Mutating a nanobody against a Roadblock/LC7 domain

The target was a Roadblock/LC7 domain-containing protein from Aliiruegeria.

Target sequence: MSIVEQLNRLYREIPGCLAVVFGDMQTKTVFRSFAKDNLCQEDHDRLLEMAALWLTPPAENSSDHPAGLNLPMQVSLQGRRSIRVFARLLPEASDVLCILAVAEAPLADLHRSIRAMVMADD

Starting nanobody, numbered sequentially along the chain: EVQLVESGGGLVQAGGSLRLSCAASGRRIIVLMMGWFRQAPGKERTFVARISMSNGSTYYADSVKGRFTISRDNAKNTVYLQMNSLKPEDTAIYYCAALILITRLIAQLYWGQGTQVTVSS

Predicted structure:
Amino acid sequence: MSIVEQLNRLYREIPGCLAVVFGDMQTKTVFRSFAKDNLCQEDHDRLLEMAALWLTPPAENSSDHPAGLNLPMQVSLQGRRSIRVFARLLPEASDVLCILAVAEAPLADLHRSIRAMVMADD
Amino acid sequence: EVQLVESGGGLVQAGGSLRLSCAASGRRIIVLMMGWFRQAPGKERTFVARISMSNGSTYYADSVKGRFTISRDNAKNTVYLQMNSLKPEDTAIYYCAALILITRLIAQLYWGQGTQVTVSS
Repeated sequence: MSIVEQLNRLYREIPGCLAVVFGDMQTKTVFRSFAKDNLCQEDHDRLLEMAALWLTPPAENSSDHPAGLNLPMQVSLQGRRSIRVFARLLPEASDVLCILAVAEAPLADLHRSIRAMVMADD
Repeated sequence: EVQLVESGGGLVQAGGSLRLSCAASGRRIIVLMMGWFRQAPGKERTFVARISMSNGSTYYADSVKGRFTISRDNAKNTVYLQMNSLKPEDTAIYYCAALILITRLIAQLYWGQGTQVTVSS
């Protein structure tokens, strides 16, 4: 299954999903986007900027994490109107999956759906 | 339960300084990063600065570089924002944010209640 097909499946299957954006958080380049309402370039840029802020560590952190902790694979931001989840598909990759969903979407379901997508690539 | 407590806001004349602080508390929490965002009247919340709690590495929005300094006390899960050379454009509600580890691979961002900073001309 292609990455585009996997992203489309994720967009369709996550309850309350409003958008799925796949891109590079270092260059802030969008590769693919699925959304119920069209997202403008500014909306895509804001998602990738937030992903970079919280998933991309400072440059000198490769061995600085305490007790062998790795960087998180997923970060969630709960807002009043929506929830955003950012996930890397591979450790240390700059490629990022951004999920926008309704604020009522259960966070555990979003994390589980993303994990299932990553595991299905194997 | 995670709580973020902000302090240090207030009214200051242009060119003045303020120091904000924010403490993250909770049972057995691991705070990966802390930072500040701000929301001016009628505008969206925007990034100001963040710091790694483990190694102290910093990152700043261009609009505050050279004027604001973020620092941390990782033993207390506390972040500080020293704001110098304040401008009326810096007037906003300043929100503390903390990225806290939930599982080995998943983190969640928590927000403080915000503290008002008003810079008069």

All structures and binding outcomes here were predicted by a model, and none was measured in an assay.

In round 1, the model said that p.Leu99Trp + p.Ile106Asn greatly weakened the interface relative to the starting design, the initial baseline. Both positions lay in CDR3, where Leu99 had packed against target Trp54 and Val75, and Ile106 against target Gln74 and His111. The variant could not be placed reliably. An indole may have crowded the first site, or a polar amide may have been a poor substitute at the second.

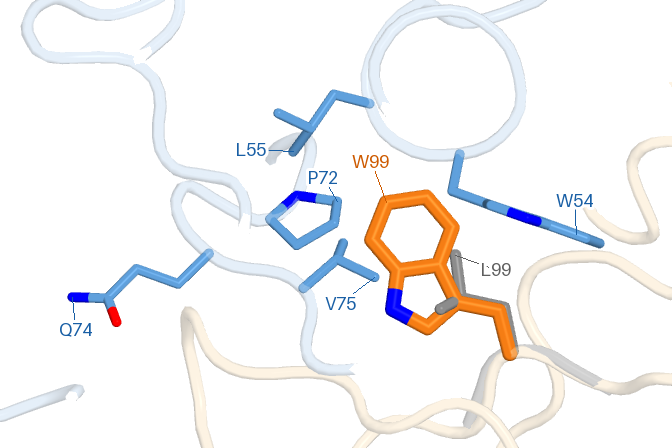
Binder p.Leu99Trp overlaid on the baseline pose, with the old side chain gray, the new one orange and target residues, including Trp54 and Val75, blue. Each close-up shows one of several predicted models, with close polar atoms joined by dashes; a bond that most other predictions lack is treated as absent in the text.

Checked in silico in round 2, p.Ala97Leu + p.Leu109Trp looked like a severe downgrade. In the baseline, CDR3 residues Ala97 and Leu109 both rested against target Trp54, and Leu109 also met target Leu77 and made a backbone hydrogen bond with target Ser76. No dependable pose emerged, perhaps because this patch had no room for two larger side chains.

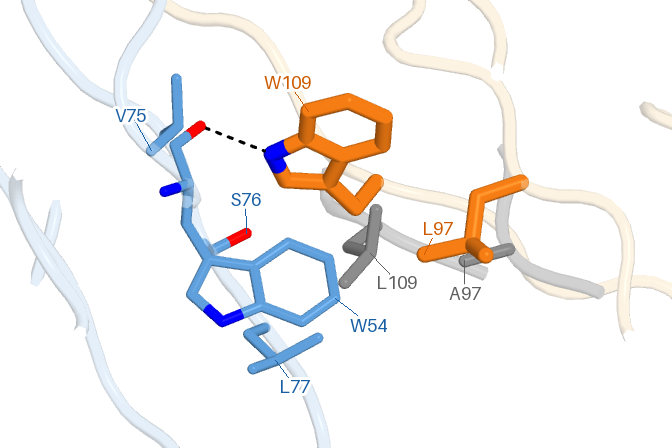
Binder p.Ala97Leu + p.Leu109Trp with target Trp54, Val75, Ser76 and Leu77.

For p.Asn55Thr + p.Ala97Gly in round 3, the predicted interface was worse than the baseline's. Binder position 55, in CDR2, only grazed the target with either residue, while Gly97 gave up most of alanine's contact with target Trp54. The missing methyl group seemed the likelier cause, though it was not tested alone.

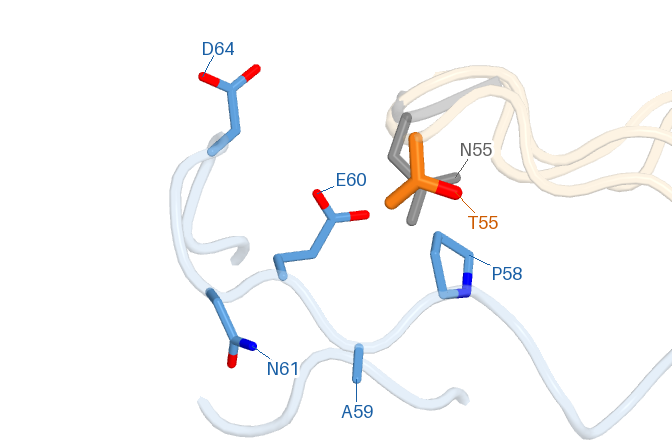
Binder p.Asn55Thr with target Pro58, Asn61 and Asp64.

In round 4, the p.Ser54Tyr + p.Leu105Phe variant's modelled grip was about as tight as before. Binder Tyr54 reached target Pro66, and Phe105 kept leucine's packing against target Met73 and its backbone bonds to Met73 and Gln74. Binder Leu32 gained contact with target Leu69, but binder Arg50 lost its hydrogen bond to the backbone of target Leu53. Gains and losses may have cancelled, and the starting design remained the baseline.

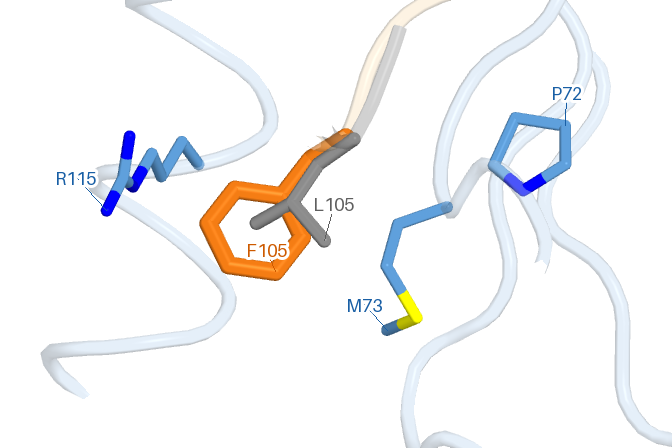
Binder p.Leu105Phe with target Pro72, Met73 and Arg115.

With p.Asn55Val + p.Gln108Arg in round 5, predicted affinity improved, and the variant became the baseline. Binder Asn55 had merely brushed target Pro58 and Asp64, whereas valine packed against target His65. Binder Arg108, like the glutamine, made only glancing contacts, and framework Phe37 picked up target Leu53. Extra nonpolar contact plausibly helped, but the credit could not be divided.

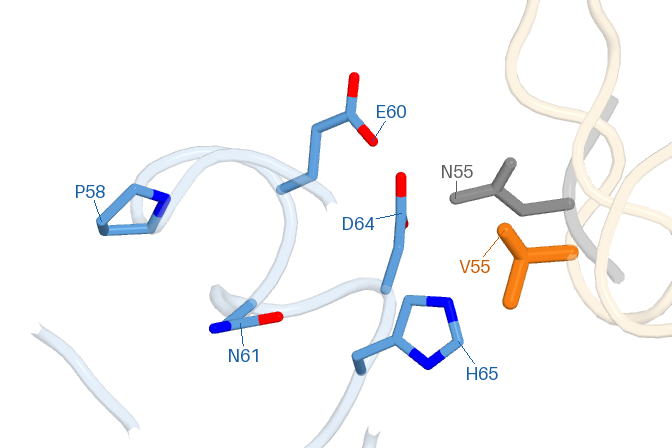
Binder p.Asn55Val with target Pro58, Asp64 and His65.

Against that baseline, p.Leu105Asp + p.Leu109Pro in round 6 lost heavily on predicted binding and gave no trustworthy pose. Both binder leucines had hydrogen-bonded through their backbones along the target stretch from Met73 to Ser76, largely a strand. Proline lacks an amide hydrogen and pairs poorly with strands, which made Pro109 the stronger suspect.

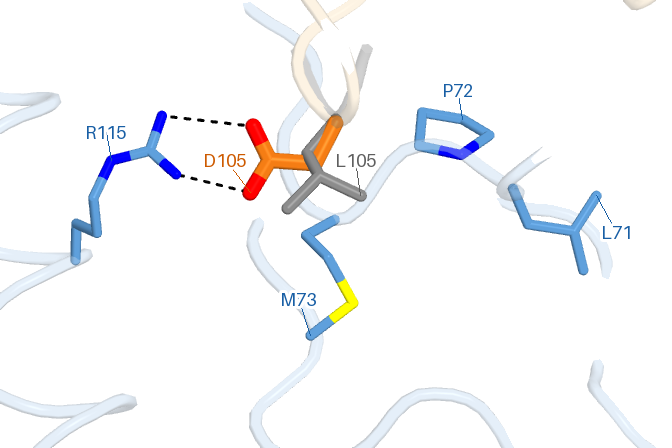
Binder p.Leu105Asp with target Pro72, Met73 and Arg115.

In round 7, the model said that p.Ser52Thr + p.Arg104Thr left the interface about as strong as it was. Neither original residue held a lasting contact in this baseline. Binder Thr52 settled against target Pro58 and Thr104 skimmed the target loop from Leu69 to Leu71, while binder Phe37 lost target Leu53. Neither mutation was kept.

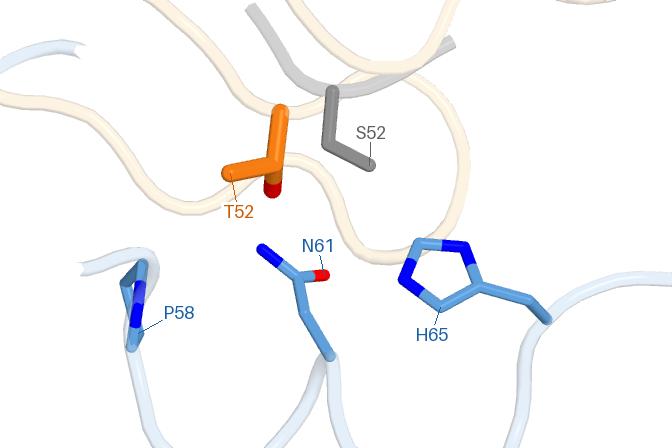
Binder p.Ser52Thr with target Pro58, Asn61 and His65.

Checked computationally in round 8, p.Leu99Ser + p.Leu109Asn looked like a large downgrade. The two binder leucines had together covered target Trp54, Val75 and Leu77, and without them the model found no convincing pose. Small polar side chains probably could not bury that hydrophobic surface.

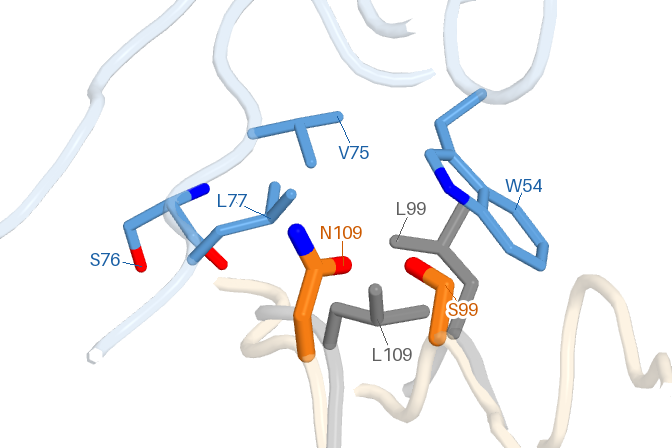
Binder p.Leu99Ser + p.Leu109Asn overlaid on the baseline pose, with target Trp54, Val75, Ser76 and Leu77.

For p.Ser52His + p.Leu105Gly in round 9, the computed interface was better than the baseline's, and both mutations were carried forward. Binder His52 packed against and hydrogen-bonded to target Thr56, where serine had held nothing. Gly105 lost the packing on target Met73 but preserved the backbone bonds, and binder Phe37 and Arg50 stopped packing against target Leu53. Histidine's longer reach may have outweighed those losses, though the contacts explained the gain only partly.

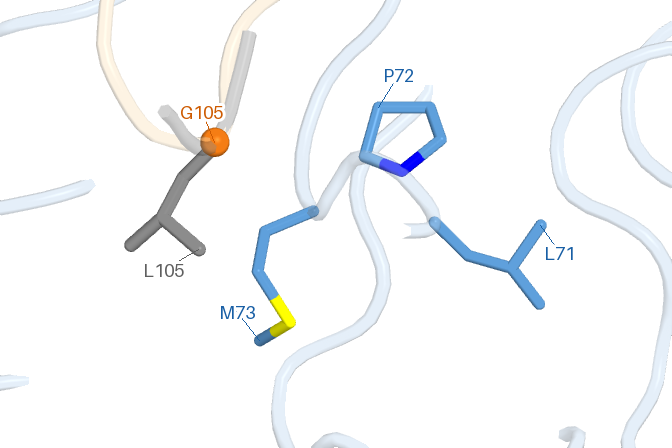
Binder p.Leu105Gly with target Leu71, Pro72 and Met73.

Against the baseline, p.Leu101Arg + p.Thr103Glu in round 10 won on predicted binding and replaced it. Two previously idle CDR3 positions found partners: Arg101 hydrogen-bonded to target Asn70, and Glu103 formed a salt bridge with Arg115 on a target helix. Long charged side chains apparently suited this polar part of the site, though their separate shares were unknown.

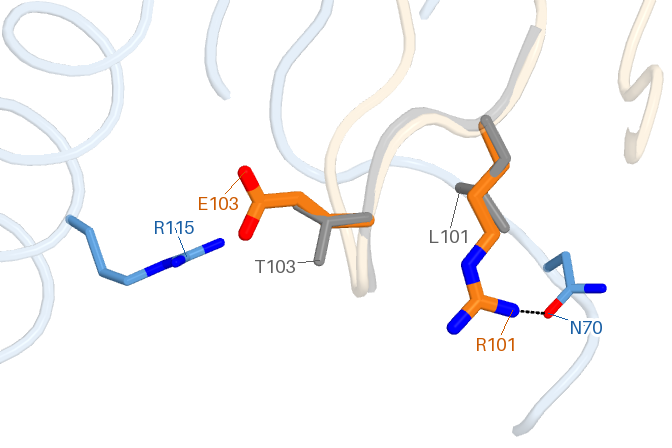
Binder p.Leu101Arg + p.Thr103Glu with target Asn70 and Arg115.

With p.Ala107Ile + p.Leu109Ile in round 11, predicted affinity fell sharply and the pose became uncertain. Binder Ala107 had lain against target Pro72 and paired its backbone with target Gln74 and Ser76, next to the bond made by binder Leu109. Both replacements were hydrophobic, so shape was the likelier problem. Isoleucine branches close to the backbone, which may have disturbed the pairing or the fit against target Trp54.

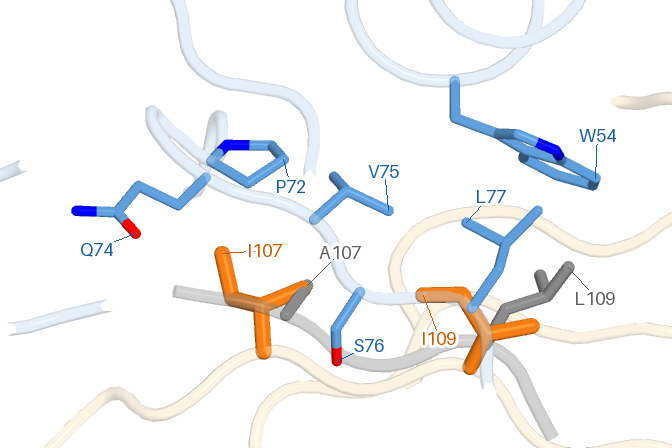
Binder p.Ala107Ile + p.Leu109Ile overlaid on the baseline pose, with target Trp54, Pro72, Gln74, Ser76 and Leu77.

In round 12, the p.Arg50Trp + p.Ile106Gln variant's predicted grip was far looser, with no reliable pose. Arg50 in CDR2 had bonded to the backbone of target Leu53 and leaned on target Trp54, a double role that a rigid indole might not reproduce. Binder Ile106 had again been exchanged for a polar amide, as in round 1, so either mutation could have been responsible.

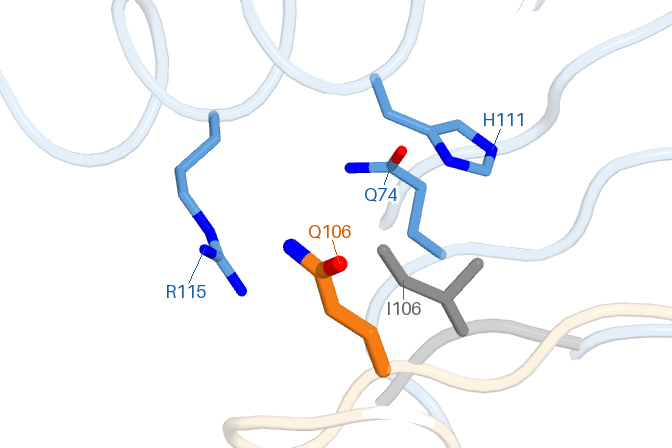
Binder p.Ile106Gln with target Gln74, His111 and Arg115.

In round 13, the model said that p.Glu103Thr + p.Gly105Leu left binding essentially unchanged, and the baseline stood. These reversions removed the salt bridge to target Arg115 and restored packing against target Met73, while binder Arg101 gained a bond to the backbone of target Asn70. Either the changes offset each other or neither mattered much.

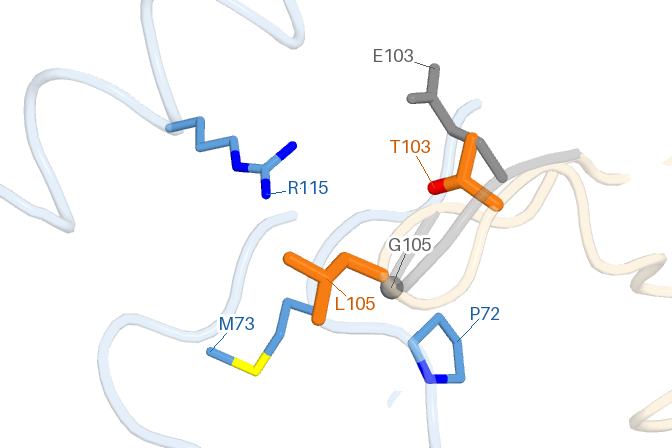
Binder p.Glu103Thr + p.Gly105Leu with target Pro72, Met73 and Arg115.

Checked in silico in round 14, p.His52Ile + p.Val55Leu looked like a wash and was not kept. In the current baseline, both CDR2 residues rested on target Pro58, whereas Ile52 only brushed target Thr56 and Leu55 target Asp64. The contacts did not explain why losing that packing cost so little.

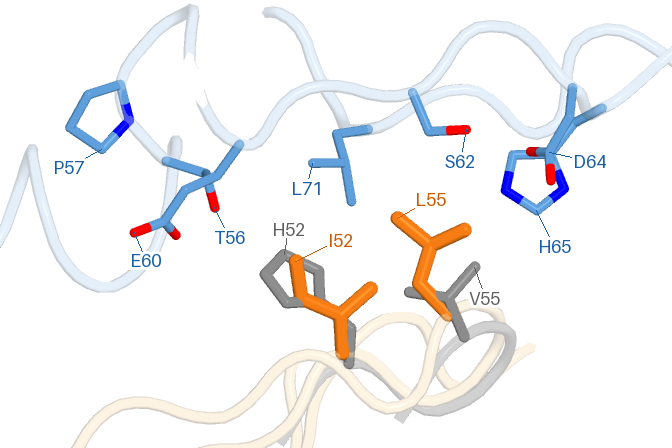
Binder p.His52Ile + p.Val55Leu with target Thr56, Asp64 and His65.

For p.Arg101Leu + p.Gly105Asp in round 15, the predicted interface roughly equalled that of the baseline, which was retained. The hydrogen bond to target Asn70 went, as did binder Arg50's packing on target Trp54. In possible compensation, binder Asp105 kept the backbone bonds, lay against target Met73 and formed a salt bridge with target Arg115. Tolerance of aspartate here pointed further toward proline as the trouble in round 6.

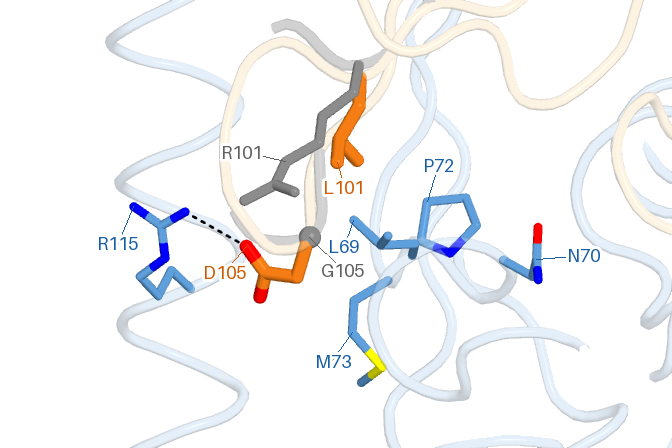
Binder p.Arg101Leu + p.Gly105Asp with target Asn70, Met73 and Arg115.

In round 16, the p.Ala107Tyr + p.Arg108Ser variant's computed grip was neither clearly tighter nor looser, so it was set aside. Binder Tyr107 preserved alanine's contacts, and Ser108 hydrogen-bonded to target Ser76. Binder Arg50 regained packing on target Leu53, and binder His52 traded target Pro58 for Leu69. The added bonds brought no evident benefit, but the fit of a tyrosine argued against simple bulk at binder position 107 as the explanation for round 11.

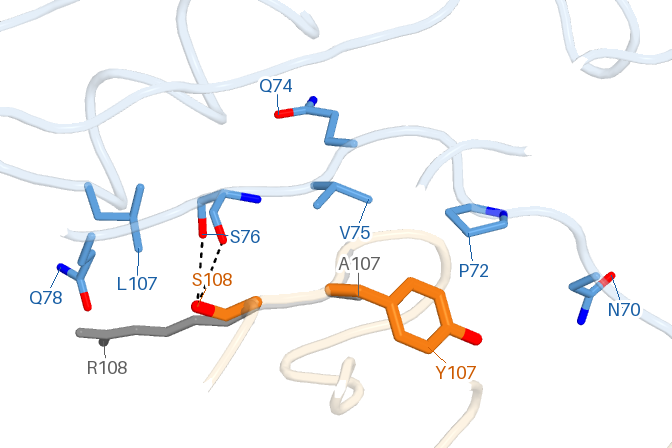
Binder p.Ala107Tyr + p.Arg108Ser with target Pro72, Gln74, Ser76 and Gln78.

Against the baseline, p.Thr58His + p.Gly105Leu in round 17 tied on predicted binding and was not adopted. Binder position 58 held no persistent contact with either residue. Leu105 recovered its packing against target Met73, and binder Arg101 again reached the backbone of target Asn70. The tie suggested that the side chain at 105 mattered little, indirectly favoring His52 as the source of the gain in round 9.

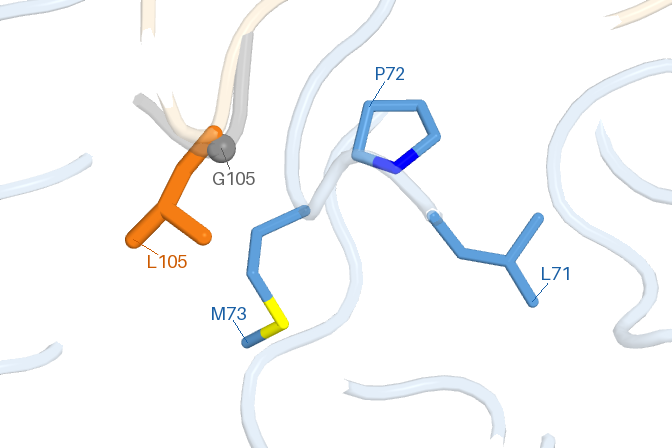
Binder p.Gly105Leu with target Leu71, Pro72 and Met73.

The best design overall came from round 10 and carried p.Ser52His + p.Asn55Val + p.Leu101Arg + p.Thr103Glu + p.Leu105Gly + p.Gln108Arg. It was predicted to bind far better than the start, with a confidently modelled interface.

Final sequence: EVQLVESGGGLVQAGGSLRLSCAASGRRIIVLMMGWFRQAPGKERTFVARIHMSVGSTYYADSVKGRFTISRDNAKNTVYLQMNSLKPEDTAIYYCAALIRIERGIARLYWGQGTQVTVSS

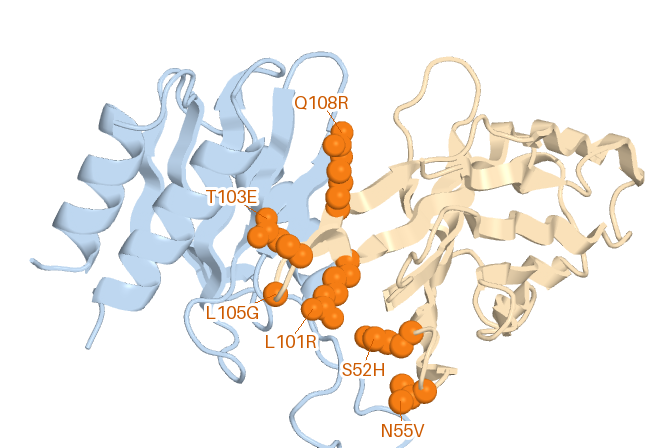
The whole final complex, with the target pale blue, the binder pale orange and side chains that differ from the start shown as orange spheres.

The predictions favored a binder that covered target Trp54, Val75 and Leu77 with closely fitting nonpolar side chains: alanine at 97 and leucines at 99 and 109, supported by the unvaried Met33 and Phe37. They also favored keeping binder Ile106 against target Gln74 and His111, and binder Arg50 beside target Leu53. Binder positions 105, 107 and 109 supplied backbone pairing with the target from Met73 to Ser76. With that pairing intact, 105 accepted glycine, leucine, phenylalanine or aspartate, and 107 accepted alanine or tyrosine.

Predicted gains came around this core, with binder His52 and Val55 facing the target's Pro58 loop, and binder Arg101 and Glu103 reaching target Asn70 and Arg115, although each could be replaced in some pairing without clear cost. Since mutations always came in twos, blame for individual ones remained an inference. With that caution, the predictions argued against resizing binder Ala97, replacing Leu99 or Leu109, putting a polar amide at 106 or tryptophan at 50, and introducing proline or additional branching near the backbone in the strand-pairing segment.